# Design review: a nanobody against a DbpA/CsdA RNA-binding domain-containing protein

The target is a DEAD box helicase DbpA/CsdA RNA-binding domain-containing protein from an unclassified Mesorhizobium, possibly a single domain of it. The binder is a 118-residue nanobody.

Target sequence: MERFGQRVRTRDVVPVPSGSPVRLSLGFLHGANTPEAARILVKRQLPLRTAHAILTEMVDHGKAFVTVPCVDDLLALKNELSSAGVIAKVHAPRPISVREVRDRT

Starting design: QVQLVESGGGLVQPGGSLRLSCAASGFTISTHSMNWYRQVPGQGLEWVTSIFYGGNTKYADSVKGRFTVSRDNPKSTVSLQMNSLKPEDTGVYYCMAVDTTKTGEEHWGQGTQVTVSS

Computed backbone of the complex, before any changes:
């Protein structure tokens, strides 16, 4: 079914229209290759400055959230990030009516 | 305070047109990716289109060739021109902004109703 640390299980794949934004949580296990992870995110229309800031937050706090603007192939994105030591999980979009969003700074 | 407000929705006959607007306040959109989603009652949100901070666009297959998204950064507005409307385009249309200068925060509007019916 799966291999340790390197394979995204098929039930972790969420149907995502090609080109659409995808909200991810990012984490890591051992020393992520953050320069490579940044390049992977930039290919999906995330500015380099933002990619660095998000990956810095991930390293400093163990976890970070990002909405990646343009994802043509979610499985490919997750696998590329995994190869750089970054573990991505998909989250649903959060409309403004969700109470939790009012607490952001 | 950050706010997005959609407008321009309404009732239109099949084959007609509408132009939606999304006005941002409390921030400038020049560094944001801007998005339109829609929701049919009883169904989840469906991504419709994105316009990225650099001006490139992407469209869902169901709206390509009929919808055009544009942005006016000085006015902090995004527009969605919807042509050749079909009953299946009926829904509440939401504007969403992704702040690409910060940690990827999402800002959502309250939505505007579009109804396509004869």

Numbering is sequential along each chain and follows no antibody scheme. All structures and binding effects here are computed, and none has been tested experimentally.

The starting design engages the target through both loops and framework. In CDR2, Phe52 rests on target Gln45, Pro69 and Cys70, Tyr53 lies against target Pro47, and Lys58 forms a salt bridge with target Asp72. In CDR3, Val98 and Glu106 meet target Thr67, while the Thr100 backbone hydrogen-bonds to target Thr50. Framework Trp47 covers target Pro17 and Gly19 through Pro21, and framework Leu45 and Trp108 lie near target Pro95.

Each round makes its replacements in the incumbent, the best design so far.

## 1. Lys102→Tyr

Relative to the starting design, Lys102→Tyr is predicted to make an equivalent binder. In this CDR3 position, lysine and tyrosine both merely graze target Thr50 and Ile54, so the aromatic ring appears to find little to cover. Binder Met96 gains contact with target Pro21 without evident benefit. The starting design remains the incumbent.

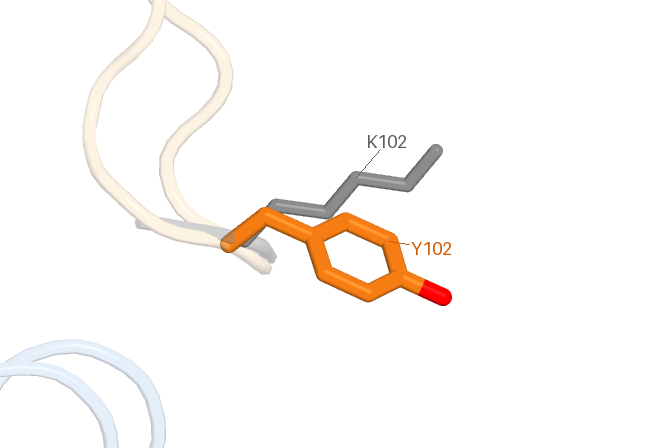
Lys102→Tyr, with the old side chain gray and the new one orange; target residues, blue in the close-ups, are too distant to appear here. The close-ups each come from a single predicted structure, whose polar contacts are dashed; the discussion ignores those that don't recur across predictions.

## 2. Phe52→Trp/Thr103→Val

For Phe52→Trp/Thr103→Val, the predicted outcome is a large loss of affinity. The variant cannot be placed reliably on the target. Phe52 fits against target Gln45, Pro69 and Cys70, whereas Thr103 in CDR3 only skims the surface near target Ile54 and Phe65. Crowding by the larger indole is plausible, but the two effects cannot be separated. Neither replacement is kept.

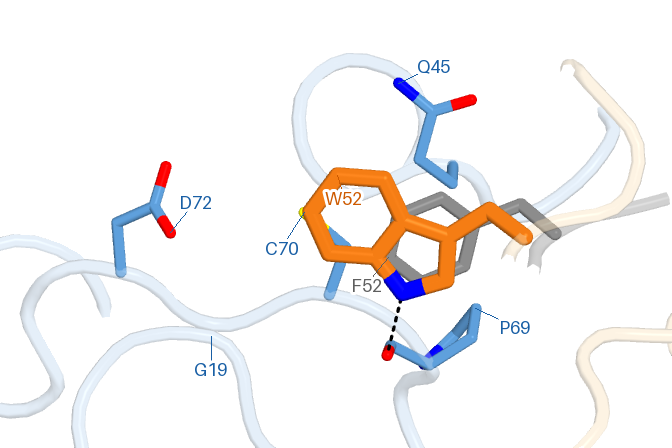
Phe52→Trp with target Gly19, Gln45, Pro69, Cys70 and Asp72.

## 3. Val98→Ile/Asp99→Asn

If Val98→Ile/Asp99→Asn goes ahead, the incumbent is expected to be far outperformed as a binder. Binder Val98 meets only target Thr67, while isoleucine, one carbon larger, also reaches target Pro21 and Pro69. Neither residue at position 99 holds a steady contact, and binder Tyr94 newly touches target Val98.

Better nonpolar packing between the prolines is an attractive explanation, although removing the negative charge may also matter. The pair shares the credit and enters the incumbent.

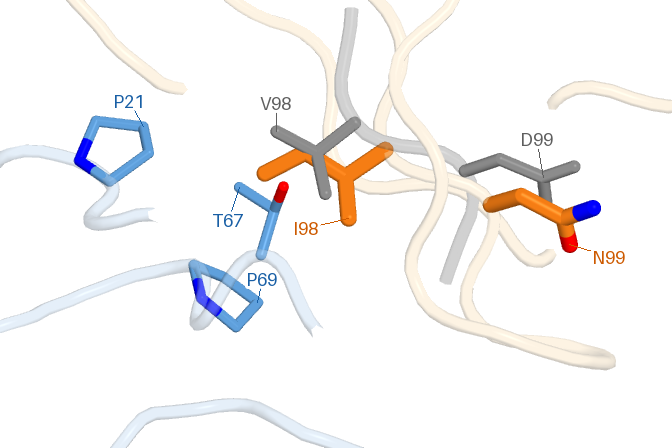
Val98→Ile/Asp99→Asn with target Pro21, Thr67 and Pro69.

## 4. Tyr53→Ile

Modelling of Tyr53→Ile against the target places it far below the incumbent. Tyrosine lies against target Pro47, but isoleucine keeps no lasting contact. The pose shifts, and binder Tyr94 leaves target Val98. Aromatic faces stack well on proline rings, which a short, branched side chain probably cannot reproduce here. Tyr53 stays.

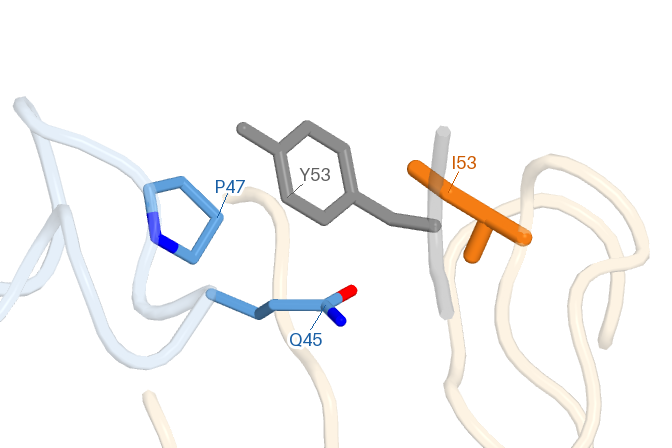
Tyr53→Ile with target Gln45 and Pro47.

## 5. Ser33→Thr

Upon Ser33→Thr, the complex is predicted to form far less readily. Ser33 in CDR1 sits against target Pro69, and with threonine no dependable binding mode emerges. The difference is only a methyl group, which suggests very little spare room at this position. Serine is retained.

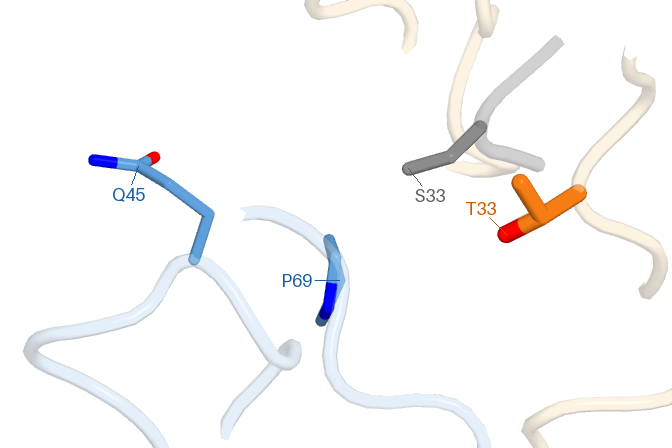
Ser33→Thr with target Gln45 and Pro69.

## 6. Thr100→Phe/Glu106→His

Relative to the incumbent, Thr100→Phe/Glu106→His makes a much poorer predicted binder. Thr100 touches target Pro47 and bonds through its backbone to target Thr50. Glu106 hydrogen-bonds to target Thr67 and, in this incumbent, pairs with target Arg94. The variant has no trustworthy pose. Added bulk at 100 or the lost carboxylate at 106 could be responsible, and both replacements are dropped.

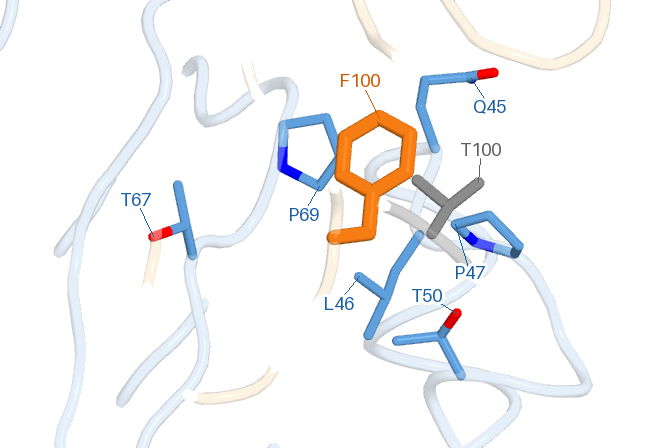
Thr100→Phe with target Gln45, Leu46, Pro47, Thr50, Thr67 and Pro69.

## 7. Asn35→Gln/Gly104→Asp

With Asn35→Gln/Gly104→Asp, the computed outcome is a large loss of affinity. Asn35 in CDR1 only brushes target Pro21, while Gly104 in CDR3 uses its backbone to hydrogen-bond with target Thr67. The variant's position on the target is uncertain. A side chain at 104 could obstruct that close approach, though the longer glutamine may also be at fault. The incumbent stands.

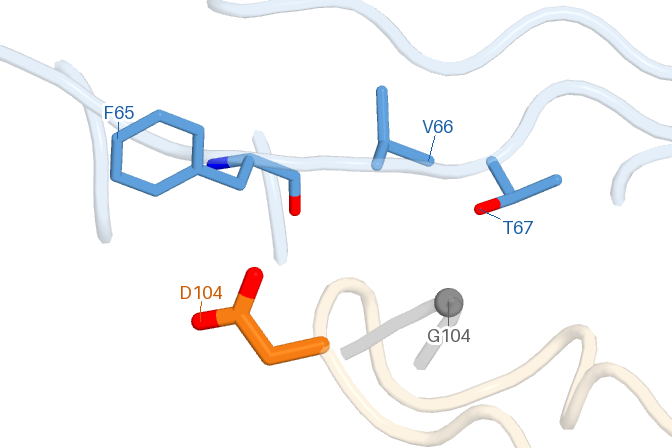
Gly104→Asp, with the variant laid onto the earlier design's pose, beside target Phe65, Val66 and Thr67.

## 8. Asn35→Val

If Asn35→Val is adopted, the incumbent is expected to be outperformed. Valine settles against target Pro21, which asparagine hardly reaches, and a compact nonpolar group plausibly suits the proline ring better than an amide does.

Neighbouring contacts reorganize. Binder Asn99 now touches target Thr67 and hydrogen-bonds to its backbone, while binder Ile98 leaves target Pro21 and binder Tyr94 leaves target Val98. Val35 joins the incumbent.

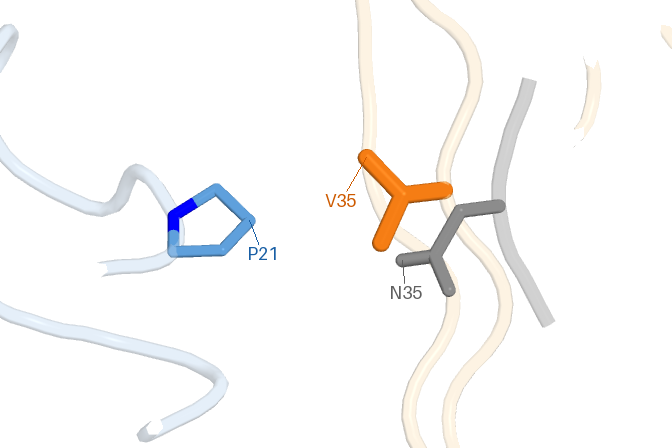
Asn35→Val with target Pro21.

## 9. Asn99→Gly

Modelling places Asn99→Gly above the incumbent as a binder. Glycine gives up the asparagine's packing on target Thr50 and Thr67, along with its hydrogen bond, and keeps only a glancing contact with Thr50. The pose shifts, however. The binder's Thr100 backbone bonds to target Thr50 again, and binder Lys102 comes to lie on target Ala53 and Glu57.

Glycine's small size and conformational freedom may let CDR3 settle along this helix, repaying the lost local contacts. Gly99 is carried forward.

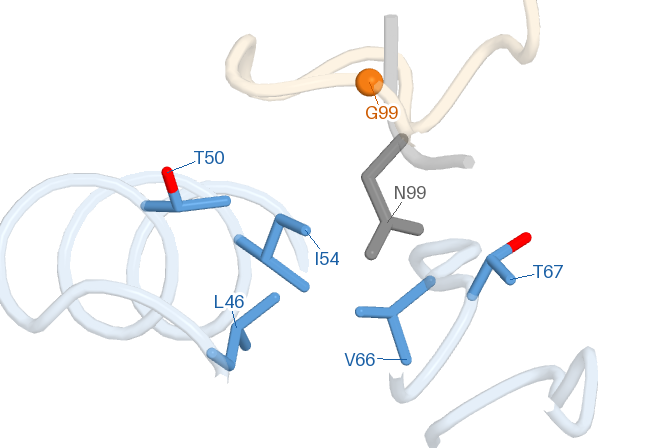
Asn99→Gly with target Leu46, Thr50, Ile54, Val66 and Thr67.

## 10. Ser33→Arg

Upon Ser33→Arg, the modelled complex forms far less readily. Serine still rests on target Pro69, and the arginine variant finds no convincing placement. A long, charged side chain thus fares like the modestly larger threonine, which supports a tight size limit. Ser33 stays.

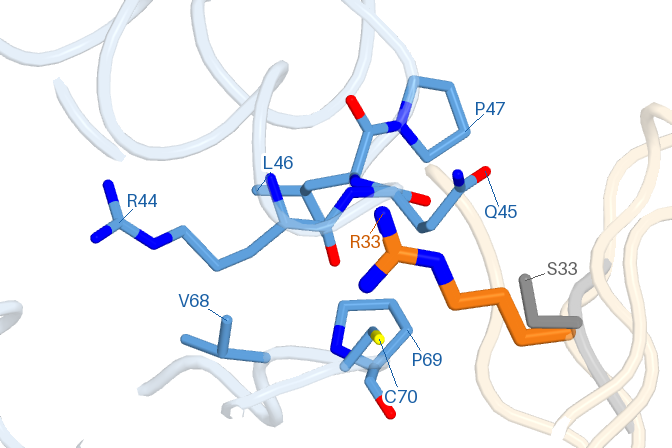
Ser33→Arg, with the variant laid onto the earlier design's pose, beside target Arg44 to Pro47 and Val68 to Cys70.

## 11. Tyr53→Leu/Lys102→Gly

Compared with the incumbent, Tyr53→Leu/Lys102→Gly is predicted to bind equivalently. Leucine keeps target Pro47 but loses the contact that tyrosine now makes with target Gln45. Glycine gives up the lysine's packing on target Ala53 and its salt bridge with target Glu57, gaining a backbone-to-backbone hydrogen bond with target Phe65. The bond from binder Thr100 to target Thr50 also disappears. Gains and losses may cancel, and the incumbent is unchanged.

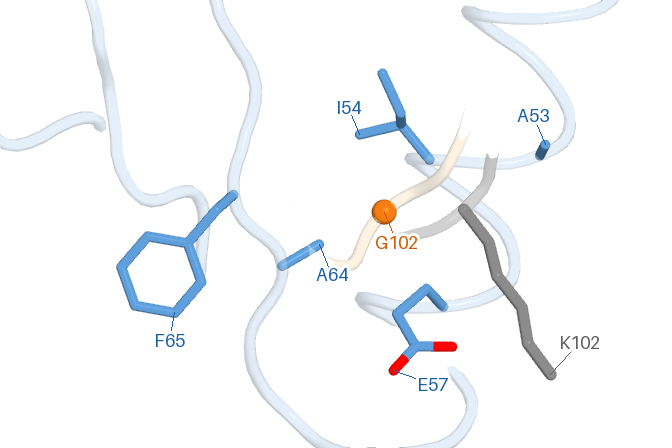
Lys102→Gly with target Ala53, Ile54, Glu57, Ala64 and Phe65.

## 12. Gly104→Arg

For Gly104→Arg, the predicted outcome is a loss of affinity. In the incumbent, the Gly104 backbone hydrogen-bonds to target Arg23. Arginine instead forms a salt bridge with target Glu57, and the pose moves. Binder Thr101 gains target Ala53, but binder Thr100 loses target Thr50, and binder Lys102 no longer lies on target Ala53 and Glu57. The new ion pair seems to cost the loop its better seating, and it is not kept.

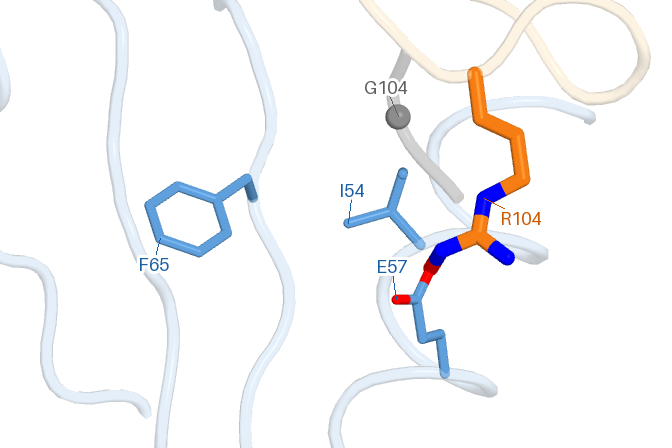
Gly104→Arg with target Ile54, Glu57 and Phe65.

## 13. Asn56→Asp/Ile98→Phe

If Asn56→Asp/Ile98→Phe goes ahead, the incumbent is expected to remain much the better binder. Asp56 in CDR2 turns a marginal contact with target Gln45 into a hydrogen bond. Phe98 adds target Pro21 to the isoleucine's Thr67 and Pro69 contacts, and binder Leu45 gains target Ile96.

Against these gains, binder Thr100 and Lys102 lose their bond and packing along the target helix. The larger ring may displace CDR3, but the added charge cannot be excluded as a cause. Both replacements are discarded.

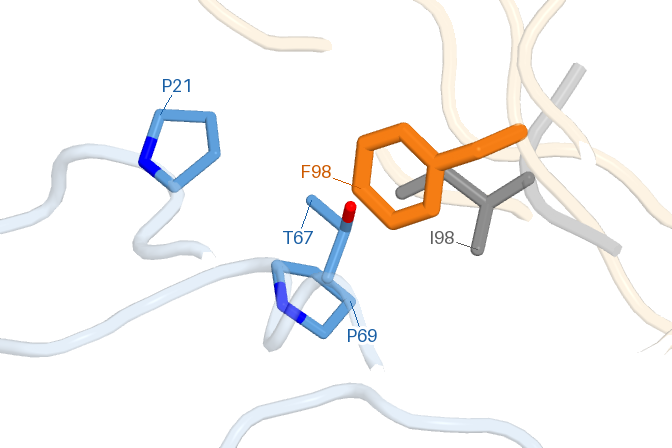
Ile98→Phe with target Pro21, Thr67 and Pro69.

## 14. Gly104→Asp

Modelling of Gly104→Asp alone places it below the incumbent. Aspartate trades the glycine's backbone bond to target Arg23 for a salt bridge with the same residue. The pose shifts, and binder Lys102 loses target Ala53. Since either charge finds a partner yet lowers predicted binding, the absence of a side chain is probably what suits this position. Gly104 stays.

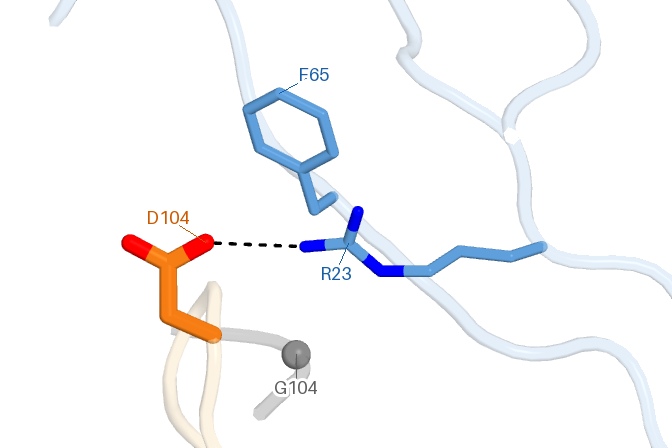
Gly104→Asp, with the old binder laid onto the new pose, beside target Arg23 and Phe65.

## 15. Thr101→Ser

Upon Thr101→Ser, the complex is predicted to form as readily as before. Both CDR3 side chains make only slight contact with target Ile54, so the threonine's methyl group appears to contribute little. The incumbent keeps Thr101.

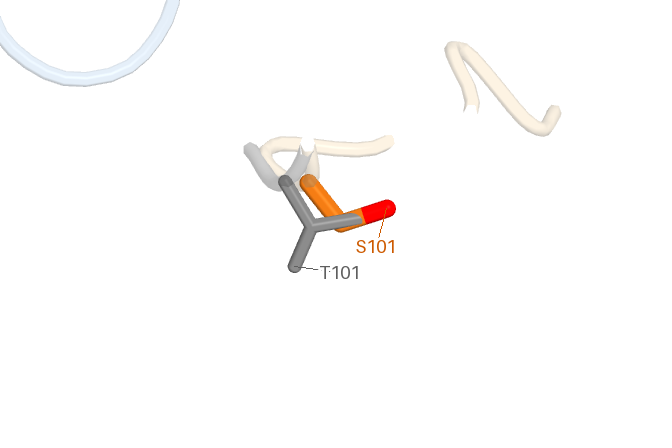
Thr101→Ser, with no target residue near enough to be drawn.

## 16. Thr100→Lys

Relative to the incumbent, Thr100→Lys makes a poorer predicted binder. The backbone bond to target Thr50 is lost, lysine finds no stable contact of its own, and binder Lys102 leaves target Ala53. Although the lost bond belongs to the backbone, a long, charged side chain may disturb the loop geometry that presents it. The replacement is set aside.

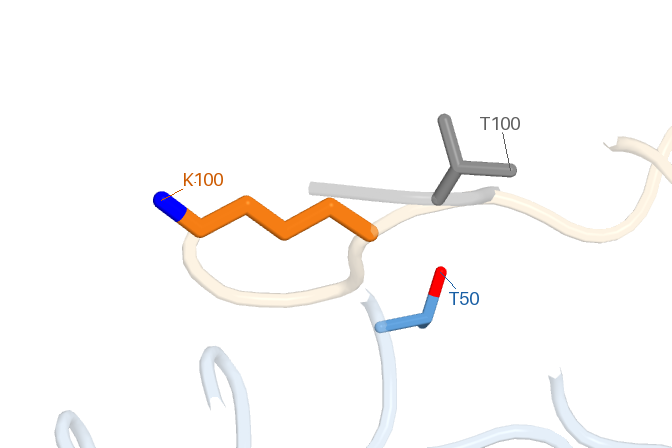
Thr100→Lys with target Thr50.

## 17. Thr100→Asn

With Thr100→Asn, the computed outcome is no real change in affinity. Asparagine preserves the backbone bond to target Thr50, suggesting that another compact, neutral residue can serve here. Binder Trp108 gains packing on target Arg94 and a hydrogen bond to its backbone, without a clear advantage. Thr100 remains.

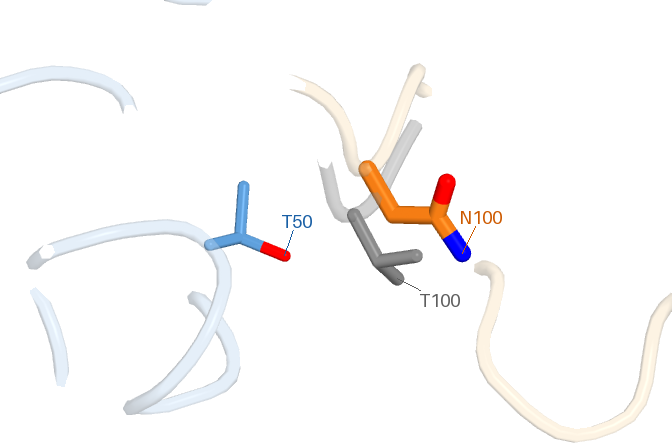
Thr100→Asn with target Thr50.

## 18. Phe52→Ala

If Phe52→Ala is made, the incumbent is expected to be by far the better binder. Alanine removes the ring that covers target Gln45, Pro69 and Cys70, and the variant has no reliable pose. This single replacement points to the phenyl ring as an anchor of the interface. Phe52 is retained.

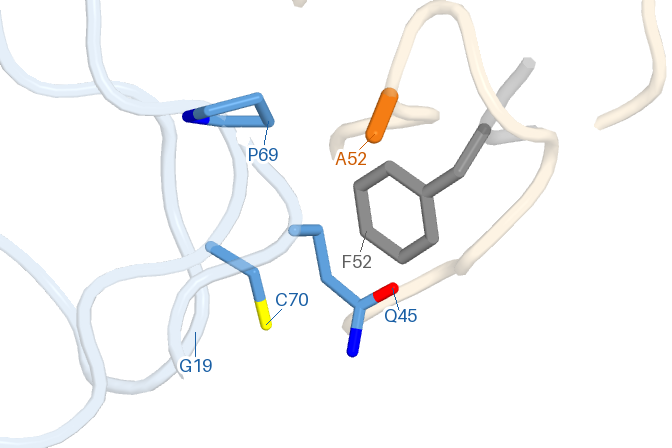
Phe52→Ala with target Gly19, Gln45, Pro69 and Cys70.

## 19. Tyr53→Leu

Modelling places Tyr53→Leu on its own below the incumbent. Leucine holds target Pro47 but not Gln45, and the pose shifts. As with isoleucine, an aliphatic group seems an incomplete substitute for the tyrosine ring. The level result in round 11 suggests that Gly102 compensates there, although that replacement is never tested alone. Tyr53 stays.

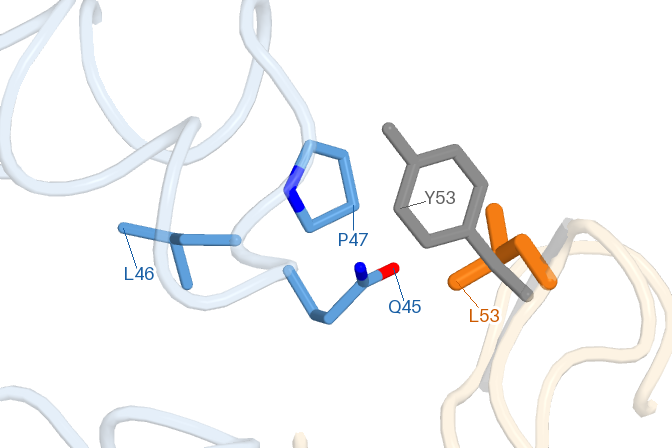
Tyr53→Leu with target Gln45, Leu46 and Pro47.

## The resulting design

The best design overall is the incumbent from round 9, which differs from the start by Asn35→Val/Val98→Ile/Asp99→Gly. It is predicted to bind far better than the starting design, and its interface is modelled with confidence.

Final design: QVQLVESGGGLVQPGGSLRLSCAASGFTISTHSMVWYRQVPGQGLEWVTSIFYGGNTKYADSVKGRFTVSRDNPKSTVSLQMNSLKPEDTGVYYCMAIGTTKTGEEHWGQGTQVTVSS

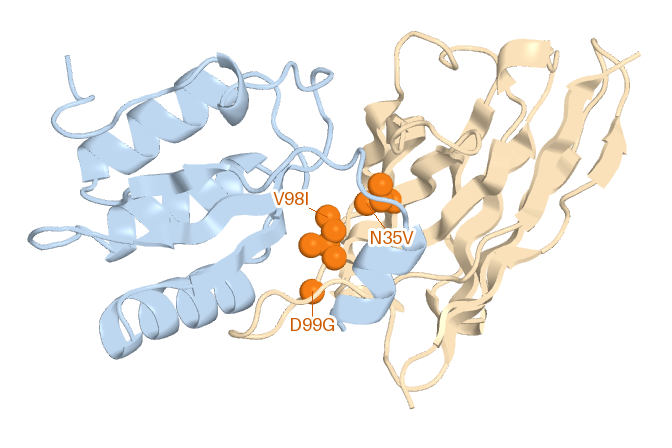
The whole final complex, with the target pale blue, the binder pale orange and the side chains that differ from the start as orange spheres.

## What this target wants from a binder

The predictions favor close, accurately sized packing on the target's prolines. On the binder, that means Phe52 against target Gln45, Pro69 and Cys70, aromatic Tyr53 against target Gln45 and Pro47, small Ser33 beside target Pro69, and compact, nonpolar Val35 on target Pro21. Binder Ile98 covers target Thr67 and Pro69, though its benefit is seen only as part of a pair.

Binder Trp47 on the target loop from Pro17 to Pro21, Lys58 paired with target Asp72, and Glu106 bonded to target Thr67 are all present at both start and finish. None is tested individually.

In CDR3, the predictions favor glycine at 99 and 104 and a compact, neutral residue at 100, allowing backbone bonds to target Thr50 and Arg23. Binder Lys102 pairs with target Glu57, but positions 101 and 102 appear more tolerant of change.

The models argue against enlarging binder Ser33, removing the ring at 52, using aliphatic residues at 53, and placing lysine at 100 or a charged side chain at 104. New hydrogen bonds and salt bridges do not raise predicted affinity here when they come at the expense of CDR3's seating on the target helix.